# Substitutions in a minibinder against Hanseniaspora 40S ribosomal protein S20

The target was 40S ribosomal protein S20 from Hanseniaspora.

Target sequence: MSEVEKVEIQDQPEKVYYVQLNMVSSNVKELEEFATVAGNKFSALKTKKGPVRLPTKTLKITTRKTPNGEGSKTWETYELKVHKRYITGQIPASAIVHFLNFTVPSSVTVSIQTKESSA

Starting binder: SSDSSNNILILFARQIAPIFYRKIKSEEHRRRIREILRRFIREYRELKRRGASEEELARLFERLLRENEEVLEEYEEEEEEEERSQ

This is the structural model for those sequences.
């Protein structure tokens, strides 16, 4: 009985996890499709936020054109755009598998941030 | 291979360890947390390959959480006992 007294219980005895899905891709179409899938999975959560679009990073590589260059020297810039979205929700421990049992397409990189949160 | 390595649940399970690492300073106990994670991933992959139900996956995930909590409880007990004997 004394061991039970160490359990810190809120109104609900079950732990709740804050879950943030960060998703990143250079393929904006596949990223948006995945964000929609993840958003639909999270739609049953009253605490759902997102999908939120974050600023796109643009990587620029400027090079000189090679020997076939026109009169004066010319430059060419290659751009790689990295798109980012996130979705958040608070998920009870018993429901984690229900909400998180899905896969990520190979074109999208996902990272997860989580912590125990108070109900 | 992409199914198991790109599954959201596996990615989430990998974030469980940091929750416990902040509470545990012993490398021995942290190693046990990592072993629990490795076993979970191995068993999860096997269950997914067999087409296991969501309920079976949920029981496996519940075991992951319970085993991590047991390691934490052992660590905290050992710290309290060591502190008293000092």
């Amino acid at each position: 009985m004394s061991e039970v007294e160490k359990v810190e219980i809120q109104d609900q005895p079950e732990k709740v996890y804050y879950v943030q899905l960060n998703m990143v891709s250079s393929n904006v179409k596949e990223l948006e499709e995945f964000a929609t899938v993840a958003g639909n999975k999270f739609s049953a959560l009253k605490t759902k936020k997102g999908p939120v679009r974050l600023p796109t990073k643009t990587l620029k590589i400027t090079t000189r054109k090679t020997p076939n260059g026109e009169g004066s020297k010319t430059w060419e810039t290659y751009e790689l755009k990295v798109h980012k979205r996130y979705i958040t929700g608070q998920i009870p421990a018993s429901a984690i598998v229900h909400f998180l049992n899905f896969t990520v397409p190979s074109s999208v990189t996902v990272s997860i941030q989580t912590k125990e949160s108070s109900a | 291979s992409s199914d198991s390595s790109n599954n959201i649940l596996i990615l989430f399970a990998r974030q469980i360890a940091p929750i416990f690492y902040r509470k545990i300073k012993s490398e021995e106990h942290r190693r046990r947390i990592r072993e629990i994670l490795r076993r979970f991933i191995r068993e999860y992959r096997e269950l997914k390959r067999r087409g296991a139900s969501e309920e079976e996956l949920a029981r496996l995930f519940e075991r992951l959480l319970r085993e991590n909590e047991e390691v934490l409880e052992e660590y905290e007990e050992e710290e309290e006992e060591e502190e008293r004997s000092q």

Every structure and binding outcome here came from prediction, and none was measured.

## Design 1: Ile16Tyr, Ile19Thr, Leu65Met

Against the target, the Ile16Tyr/Ile19Thr/Leu65Met variant was predicted to perform far worse than the starting binder, which remained the current lead. Binder Tyr16 added a hydrogen bond to target Tyr17, and Met65 settled against the same ring. However, Thr19 in the binder's first helix lost isoleucine's contacts with target Tyr17 and Glu116, which may have outweighed those gains.

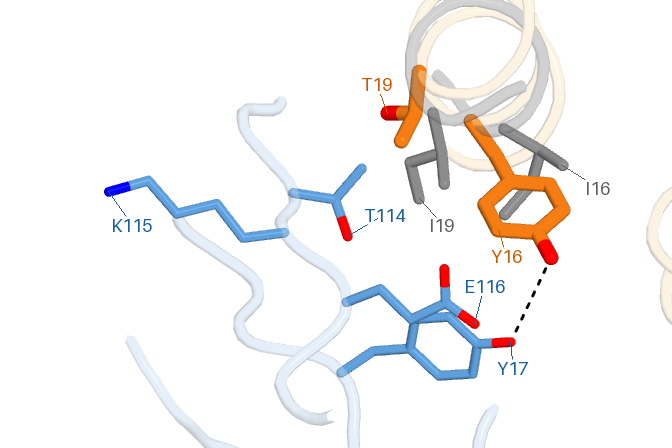
Ile16Tyr and Ile19Thr (old side chains gray, new ones orange) with target Tyr17 and Glu116 (blue). Only one of the repeated predictions is pictured each time, with dashes for its possible hydrogen bonds; a bond that most other predictions lack is treated as absent in the text.

## Design 2: Asn7Asp, Glu54Ile, Phe61Leu

All told, the Asn7Asp/Glu54Ile/Phe61Leu variant was predicted to bind more weakly than the current lead. In the binder's third helix, Leu61 still met target Ile96 and Val97, but Ile54 traded a hydrogen bond to target His98 for contact with Val97. Binder residues 6, 8 and 9 also lost their backbone hydrogen bonds to the target, plausibly loosening an anchor.

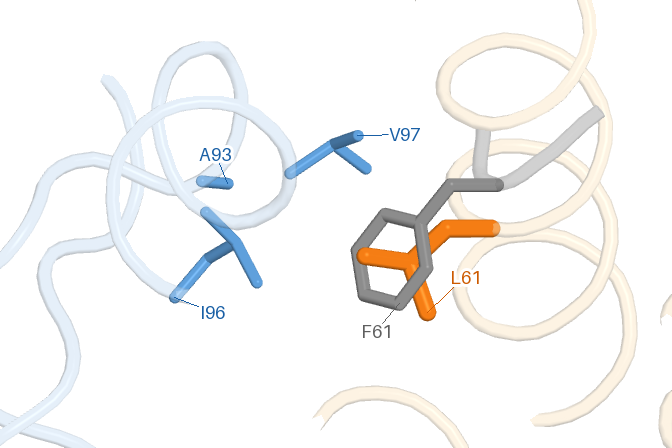
Phe61Leu with target Ala93, Ile96 and Val97.

## Design 3: Tyr44Leu, Ala58Gly, Leu65Met

Owing to Tyr44Leu, Ala58Gly and Leu65Met, the modelled complex weakened. Leu44, in the binder's second helix, had no hydroxyl to bond with target Asn101, and Gly58 lacked the methyl that had rested on target Val97. Binder Leu9 also lost its backbone bond. Met65 again reached target Tyr17, apparently without compensating.

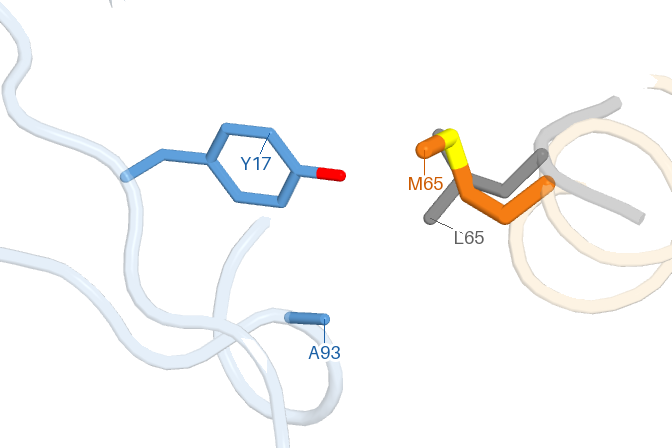
Leu65Met with target Tyr17 and Ala93.

## Design 4: Ile19Val, Glu54Arg, Glu69Asn

When the binder took on Ile19Val, Glu54Arg and Glu69Asn, its predicted engagement was severely impaired. No reliable bound arrangement emerged, so the new contacts were unknown. In the lead, Ile19 had touched target Tyr17 and Glu116, while Glu54 and Glu69 had paired with target His98 and Lys15. Removing both acidic groups may have spoiled that polar match.

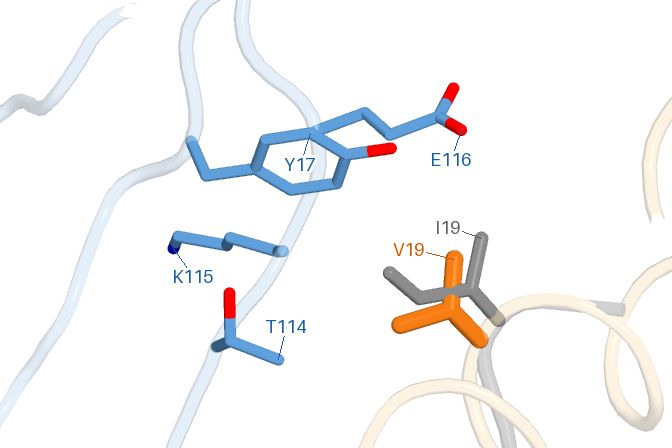
Ile19Val with target Tyr17 and Glu116.

## Design 5: Leu9Gly, Ile19Ala, Phe61Trp

For Leu9Gly, Ile19Ala and Phe61Trp, the computed change in binding was a large decrease, and the binder could not be placed with confidence. Its Leu9 and Phe61 had together covered target Ile96, Val97 and Leu100. Glycine and alanine removed nonpolar surface, and tryptophan may have crowded that patch.

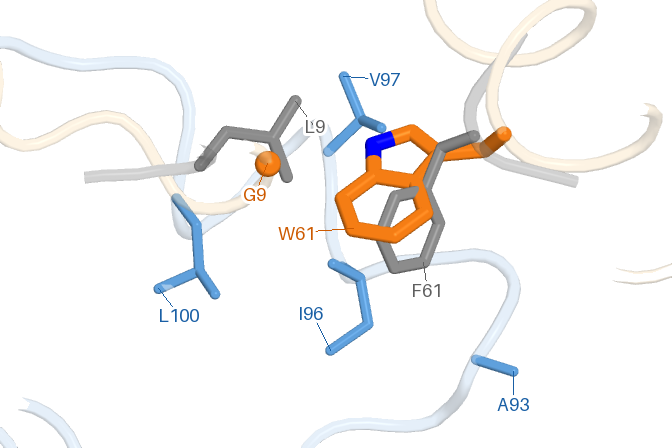
Phe61Trp and Leu9Gly, overlaid on the lead's pose, with target Ile96, Val97 and Leu100.

## Design 6: Ser2Asn, Ile8Val, Leu57Ile

The Ser2Asn/Ile8Val/Leu57Ile variant was expected to bind more avidly, and it became the current lead. Binder Ile57 sat against target Val97, which leucine had only grazed, perhaps because isoleucine branches closer to the backbone. The smaller Val8 let go of target Val104 and Val110 but retained Leu100 and Phe102, including the backbone bond to the latter. Binder residue 2 made no lasting contact in either form.

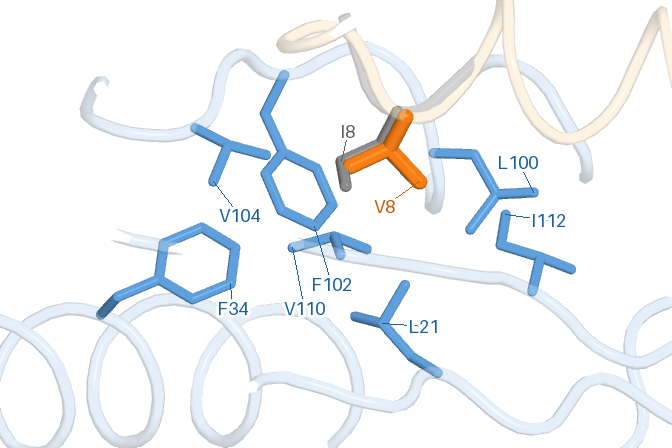
Ile8Val with target Leu100, Phe102, Val104 and Val110.

## Design 7: Val8Leu, Gln15Glu, Ile57Leu

Against the target, the Val8Leu/Gln15Glu/Ile57Leu variant was predicted to perform worse than the current lead. Binder Leu8 reached more nonpolar surface, yet the backbone bonds at binder positions 6, 8 and 9 disappeared, suggesting a poorer fit. Glu15 lost target Thr114, and Leu57 drew back from target Val97.

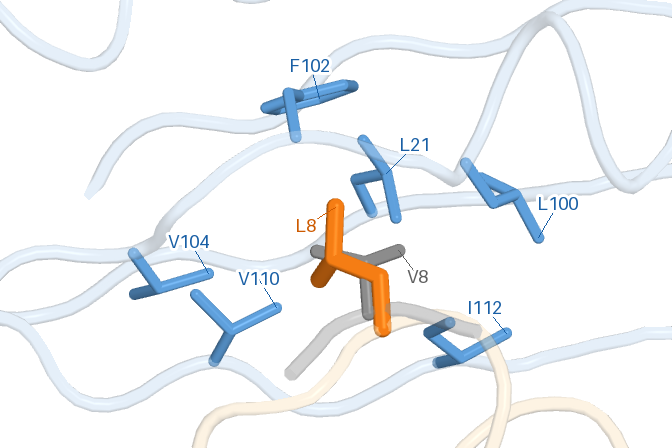
Val8Leu with target Leu100, Phe102, Val104 and Val110.

## Design 8: Leu9Phe, Gln15Asn, Ile57Ser

All told, the Leu9Phe/Gln15Asn/Ile57Ser variant bound far more weakly in the prediction. Binder Phe9 added contact with target Ile96, but the shorter Asn15 scarcely reached target Ile112 and Thr114. Binder Ser57 and Phe61 no longer pressed against target Val97, and uncovering that valine may have been costly.

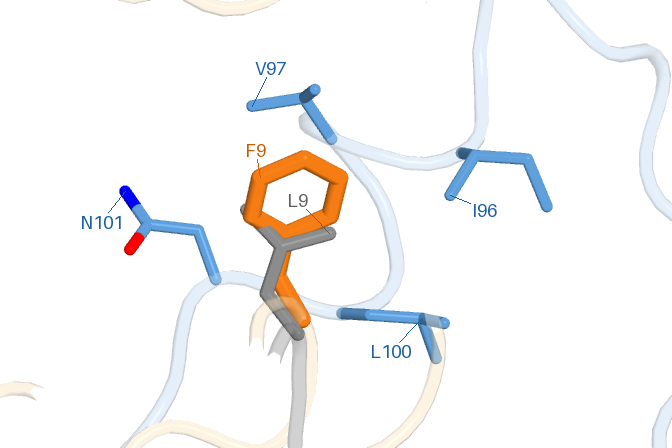
Leu9Phe with target Ile96, Val97 and Leu100.

## Design 9: Phe12Lys, Glu54His, Phe61Trp

With Phe12Lys, Glu54His and Phe61Trp, the modelled complex weakened sharply and had no dependable geometry. Binder Phe12 had nestled among target Tyr17, Val19, Ile96, Leu100, Ile112 and Thr114. Lysine's charge probably suited this largely nonpolar site badly, although the other substitutions could also have hurt.

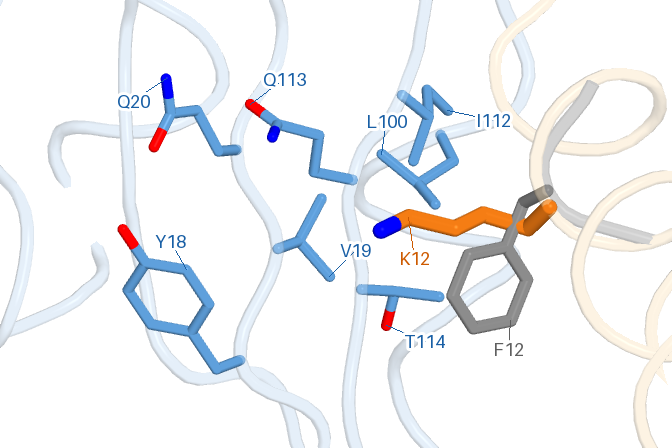
Phe12Lys, overlaid on the lead's pose, with target Val19, Leu100 and Ile112.

## Design 10: Val8Ile, Leu11Ser, Leu65Phe

Once the binder carried Val8Ile, Leu11Ser and Leu65Phe, its predicted engagement was impaired. Its Ile8 and Phe65 both gained nonpolar contacts, but Ser11 lost target Val110. The backbone bonds from binder Asn6 and Leu9 vanished, and binder Lys23 approached target Lys15, where repulsion may have added to the cost.

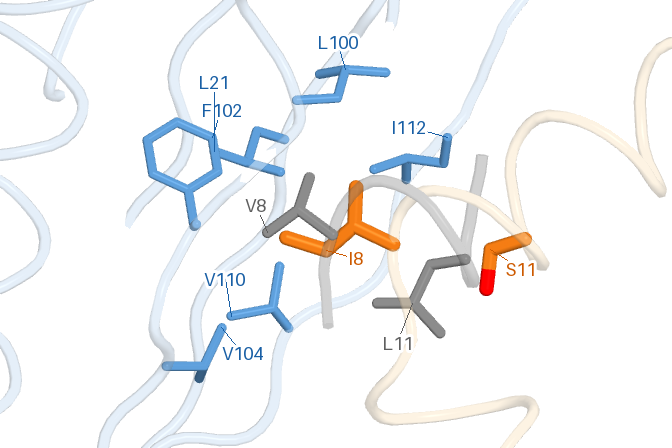
Val8Ile and Leu11Ser with target Phe102, Val110 and Ile112.

## Design 11: Val8Leu, Leu11Gln, Phe12Leu

Val8Leu, Leu11Gln and Phe12Leu gave a large decrease in computed binding. Binder Gln11 replaced packing against target Val110 and Ile112 with hydrogen bonds to their backbone, while Leu12 fell short of target Tyr17 and Val19. Binder Leu8 lost its backbone bond, as did Asn6 and Leu9. The new polar bonds seemed a poor exchange.

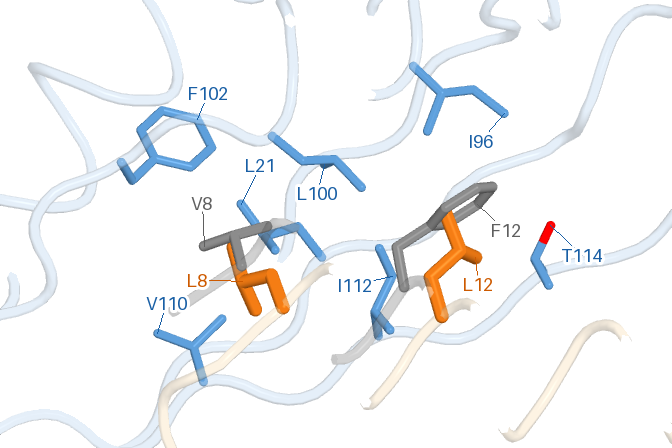
Phe12Leu and Val8Leu with target Ile96, Leu100, Phe102 and Ile112.

## Design 12: Phe20Tyr, Ala58Thr, Glu62Leu

The Phe20Tyr/Ala58Thr/Glu62Leu variant was predicted to bind more avidly and took over as the current lead. Binder Glu62 had only brushed target Ser94, whereas Leu62 lay against target Ala93, plausibly extending the nonpolar contact between the two helices. Thr58 kept target Val97, and Tyr20 came just within reach of target Lys15 and Glu116.

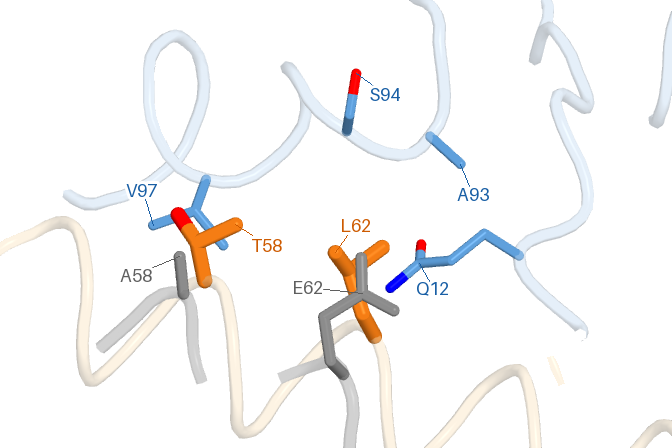
Ala58Thr and Glu62Leu with target Ala93, Ser94 and Val97.

## Design 13: Lys48Tyr, Glu54Arg, Phe61Glu

Against the target, the Lys48Tyr/Glu54Arg/Phe61Glu variant was computed to perform far worse than the current lead, with no trustworthy placement. Binder Lys48 had only skimmed target Asn101, so the likelier causes were a charge where Phe61 had covered target Ile96 and Val97, and removal of the glutamate bonded to target His98.

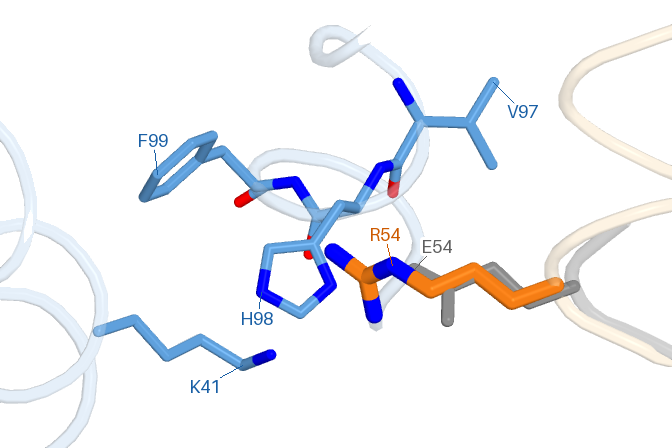
Glu54Arg, overlaid on the lead's pose, with target Lys41, Val97 and His98.

## Design 14: Asp3His, Tyr44Phe, Glu83Arg

All told, the Asp3His/Tyr44Phe/Glu83Arg variant was predicted to bind more strongly, making it the current lead. Phe44 gave up the hydrogen bond to target Asn101, but binder Asn7 and Lys48 now bonded to that residue instead. Binder positions 3 and 83 had no stable target contact before or after, so contacts could not explain any contribution from them.

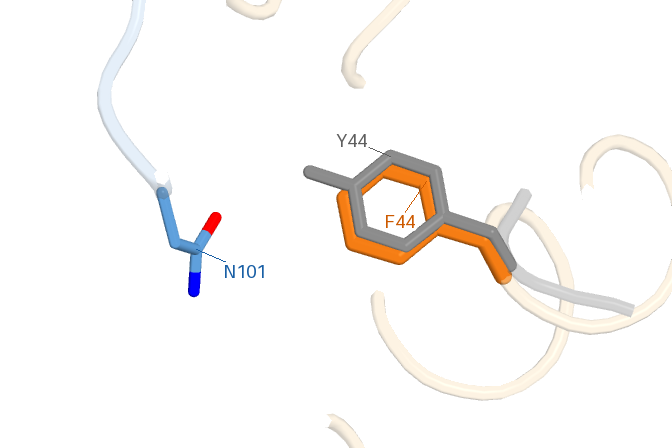
Tyr44Phe with target Asn101.

## Design 15: Asn6Val, Thr58Met, Phe61Val

Owing to Asn6Val, Thr58Met and Phe61Val, the modelled complex weakened greatly. All three positions kept their target partners, so their own contacts explained little. Elsewhere, binder Phe12 lost target Ile112 and binder Glu54 lost target His98, suggesting that the altered side-chain sizes had shifted the fit.

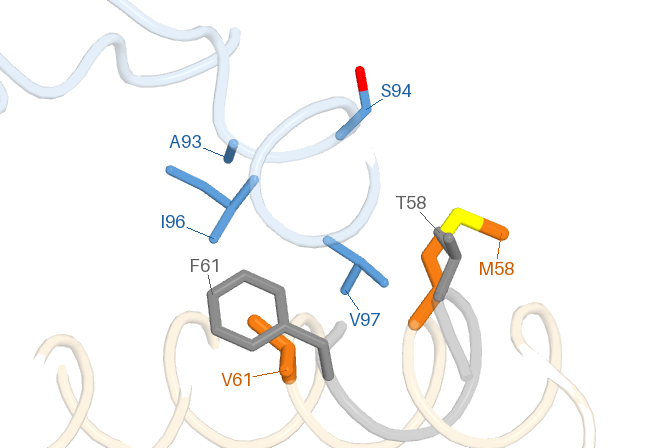
Phe61Val and Thr58Met with target Ile96 and Val97.

## Design 16: Asn6Arg, Leu11Ile, Gln15Glu

When the binder took on Asn6Arg, Leu11Ile and Gln15Glu, its expected engagement was badly impaired, leaving its position uncertain. Its Asn6 had bonded to the backbone of target Val104, and its Leu11 and Gln15 had shared target Ile112. Altered branching and a new charge may have fitted that strand poorly.

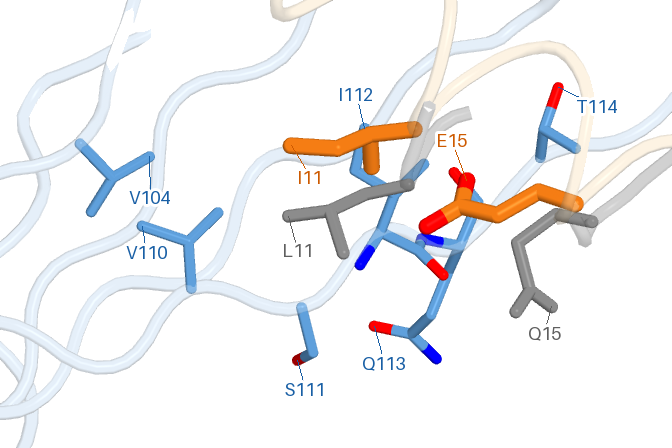
Gln15Glu and Leu11Ile, overlaid on the lead's pose, with target Val110, Ile112 and Thr114.

## Design 17: Leu9Phe, Leu11Ala, Phe61Ala

For Leu9Phe, Leu11Ala and Phe61Ala, predicted binding fell steeply, and no convincing complex emerged. The alanines removed binder side chains that had covered target Val110, Ile112, Ile96 and Val97. A bulkier residue at binder position 9 apparently could not make up for them.

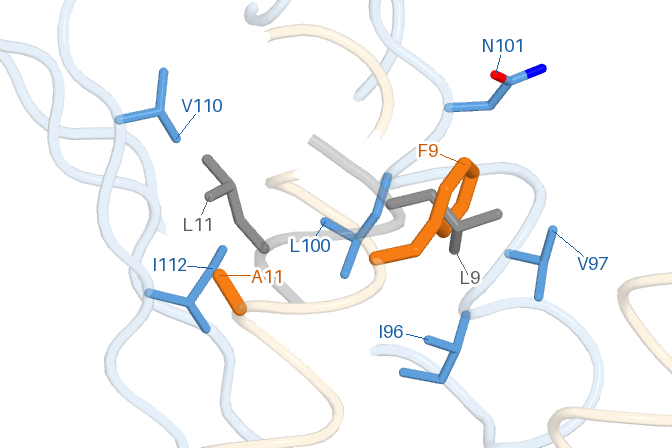
Leu9Phe and Leu11Ala with target Val97, Leu100, Val110 and Ile112.

## What the predictions favored

Design 14 was the best overall, with far better predicted binding than the starting binder. It carried Ser2Asn, Asp3His, Ile8Val, Phe20Tyr, Tyr44Phe, Leu57Ile, Ala58Thr, Glu62Leu and Glu83Arg.

Final binder: SNHSSNNVLILFARQIAPIYYRKIKSEEHRRRIREILRRFIREFRELKRRGASEEEITRLFLRLLRENEEVLEEYEEEEEEERRSQ

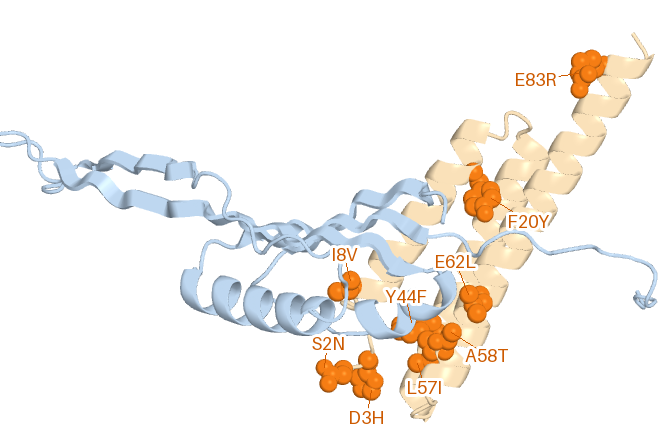
The final complex, with the target pale blue, the binder pale orange and side chains that differ from the start as orange spheres.

Because substitutions came in groups, preferences at single positions remained inferences. The predictions favored a nonpolar face on the binder's first helix: compact Val8 beside target Leu100 and Phe102, Leu9 on target Val97 and Leu100, Leu11 on target Val110 and Ile112, and aromatic Phe12 spanning the target's helix and strands. On the binder's third helix, they favored Ile57, Thr58, Phe61 and Leu62 covering target Ala93, Ile96 and Val97.

Around that core, they favored backbone hydrogen bonds from binder residues 6, 8 and 9 to target Val104, Phe102 and Leu100, neutral Gln15 by target Ile112, and polar partners for target Asn101. Binder Glu54, Glu69 and Lys23 complemented target His98, Lys15 and Glu116, respectively.

The predictions argued against charges at binder positions 12 or 61, smaller side chains at 11, 12, 19 or 61, and extra packing gained at the expense of the backbone bonds.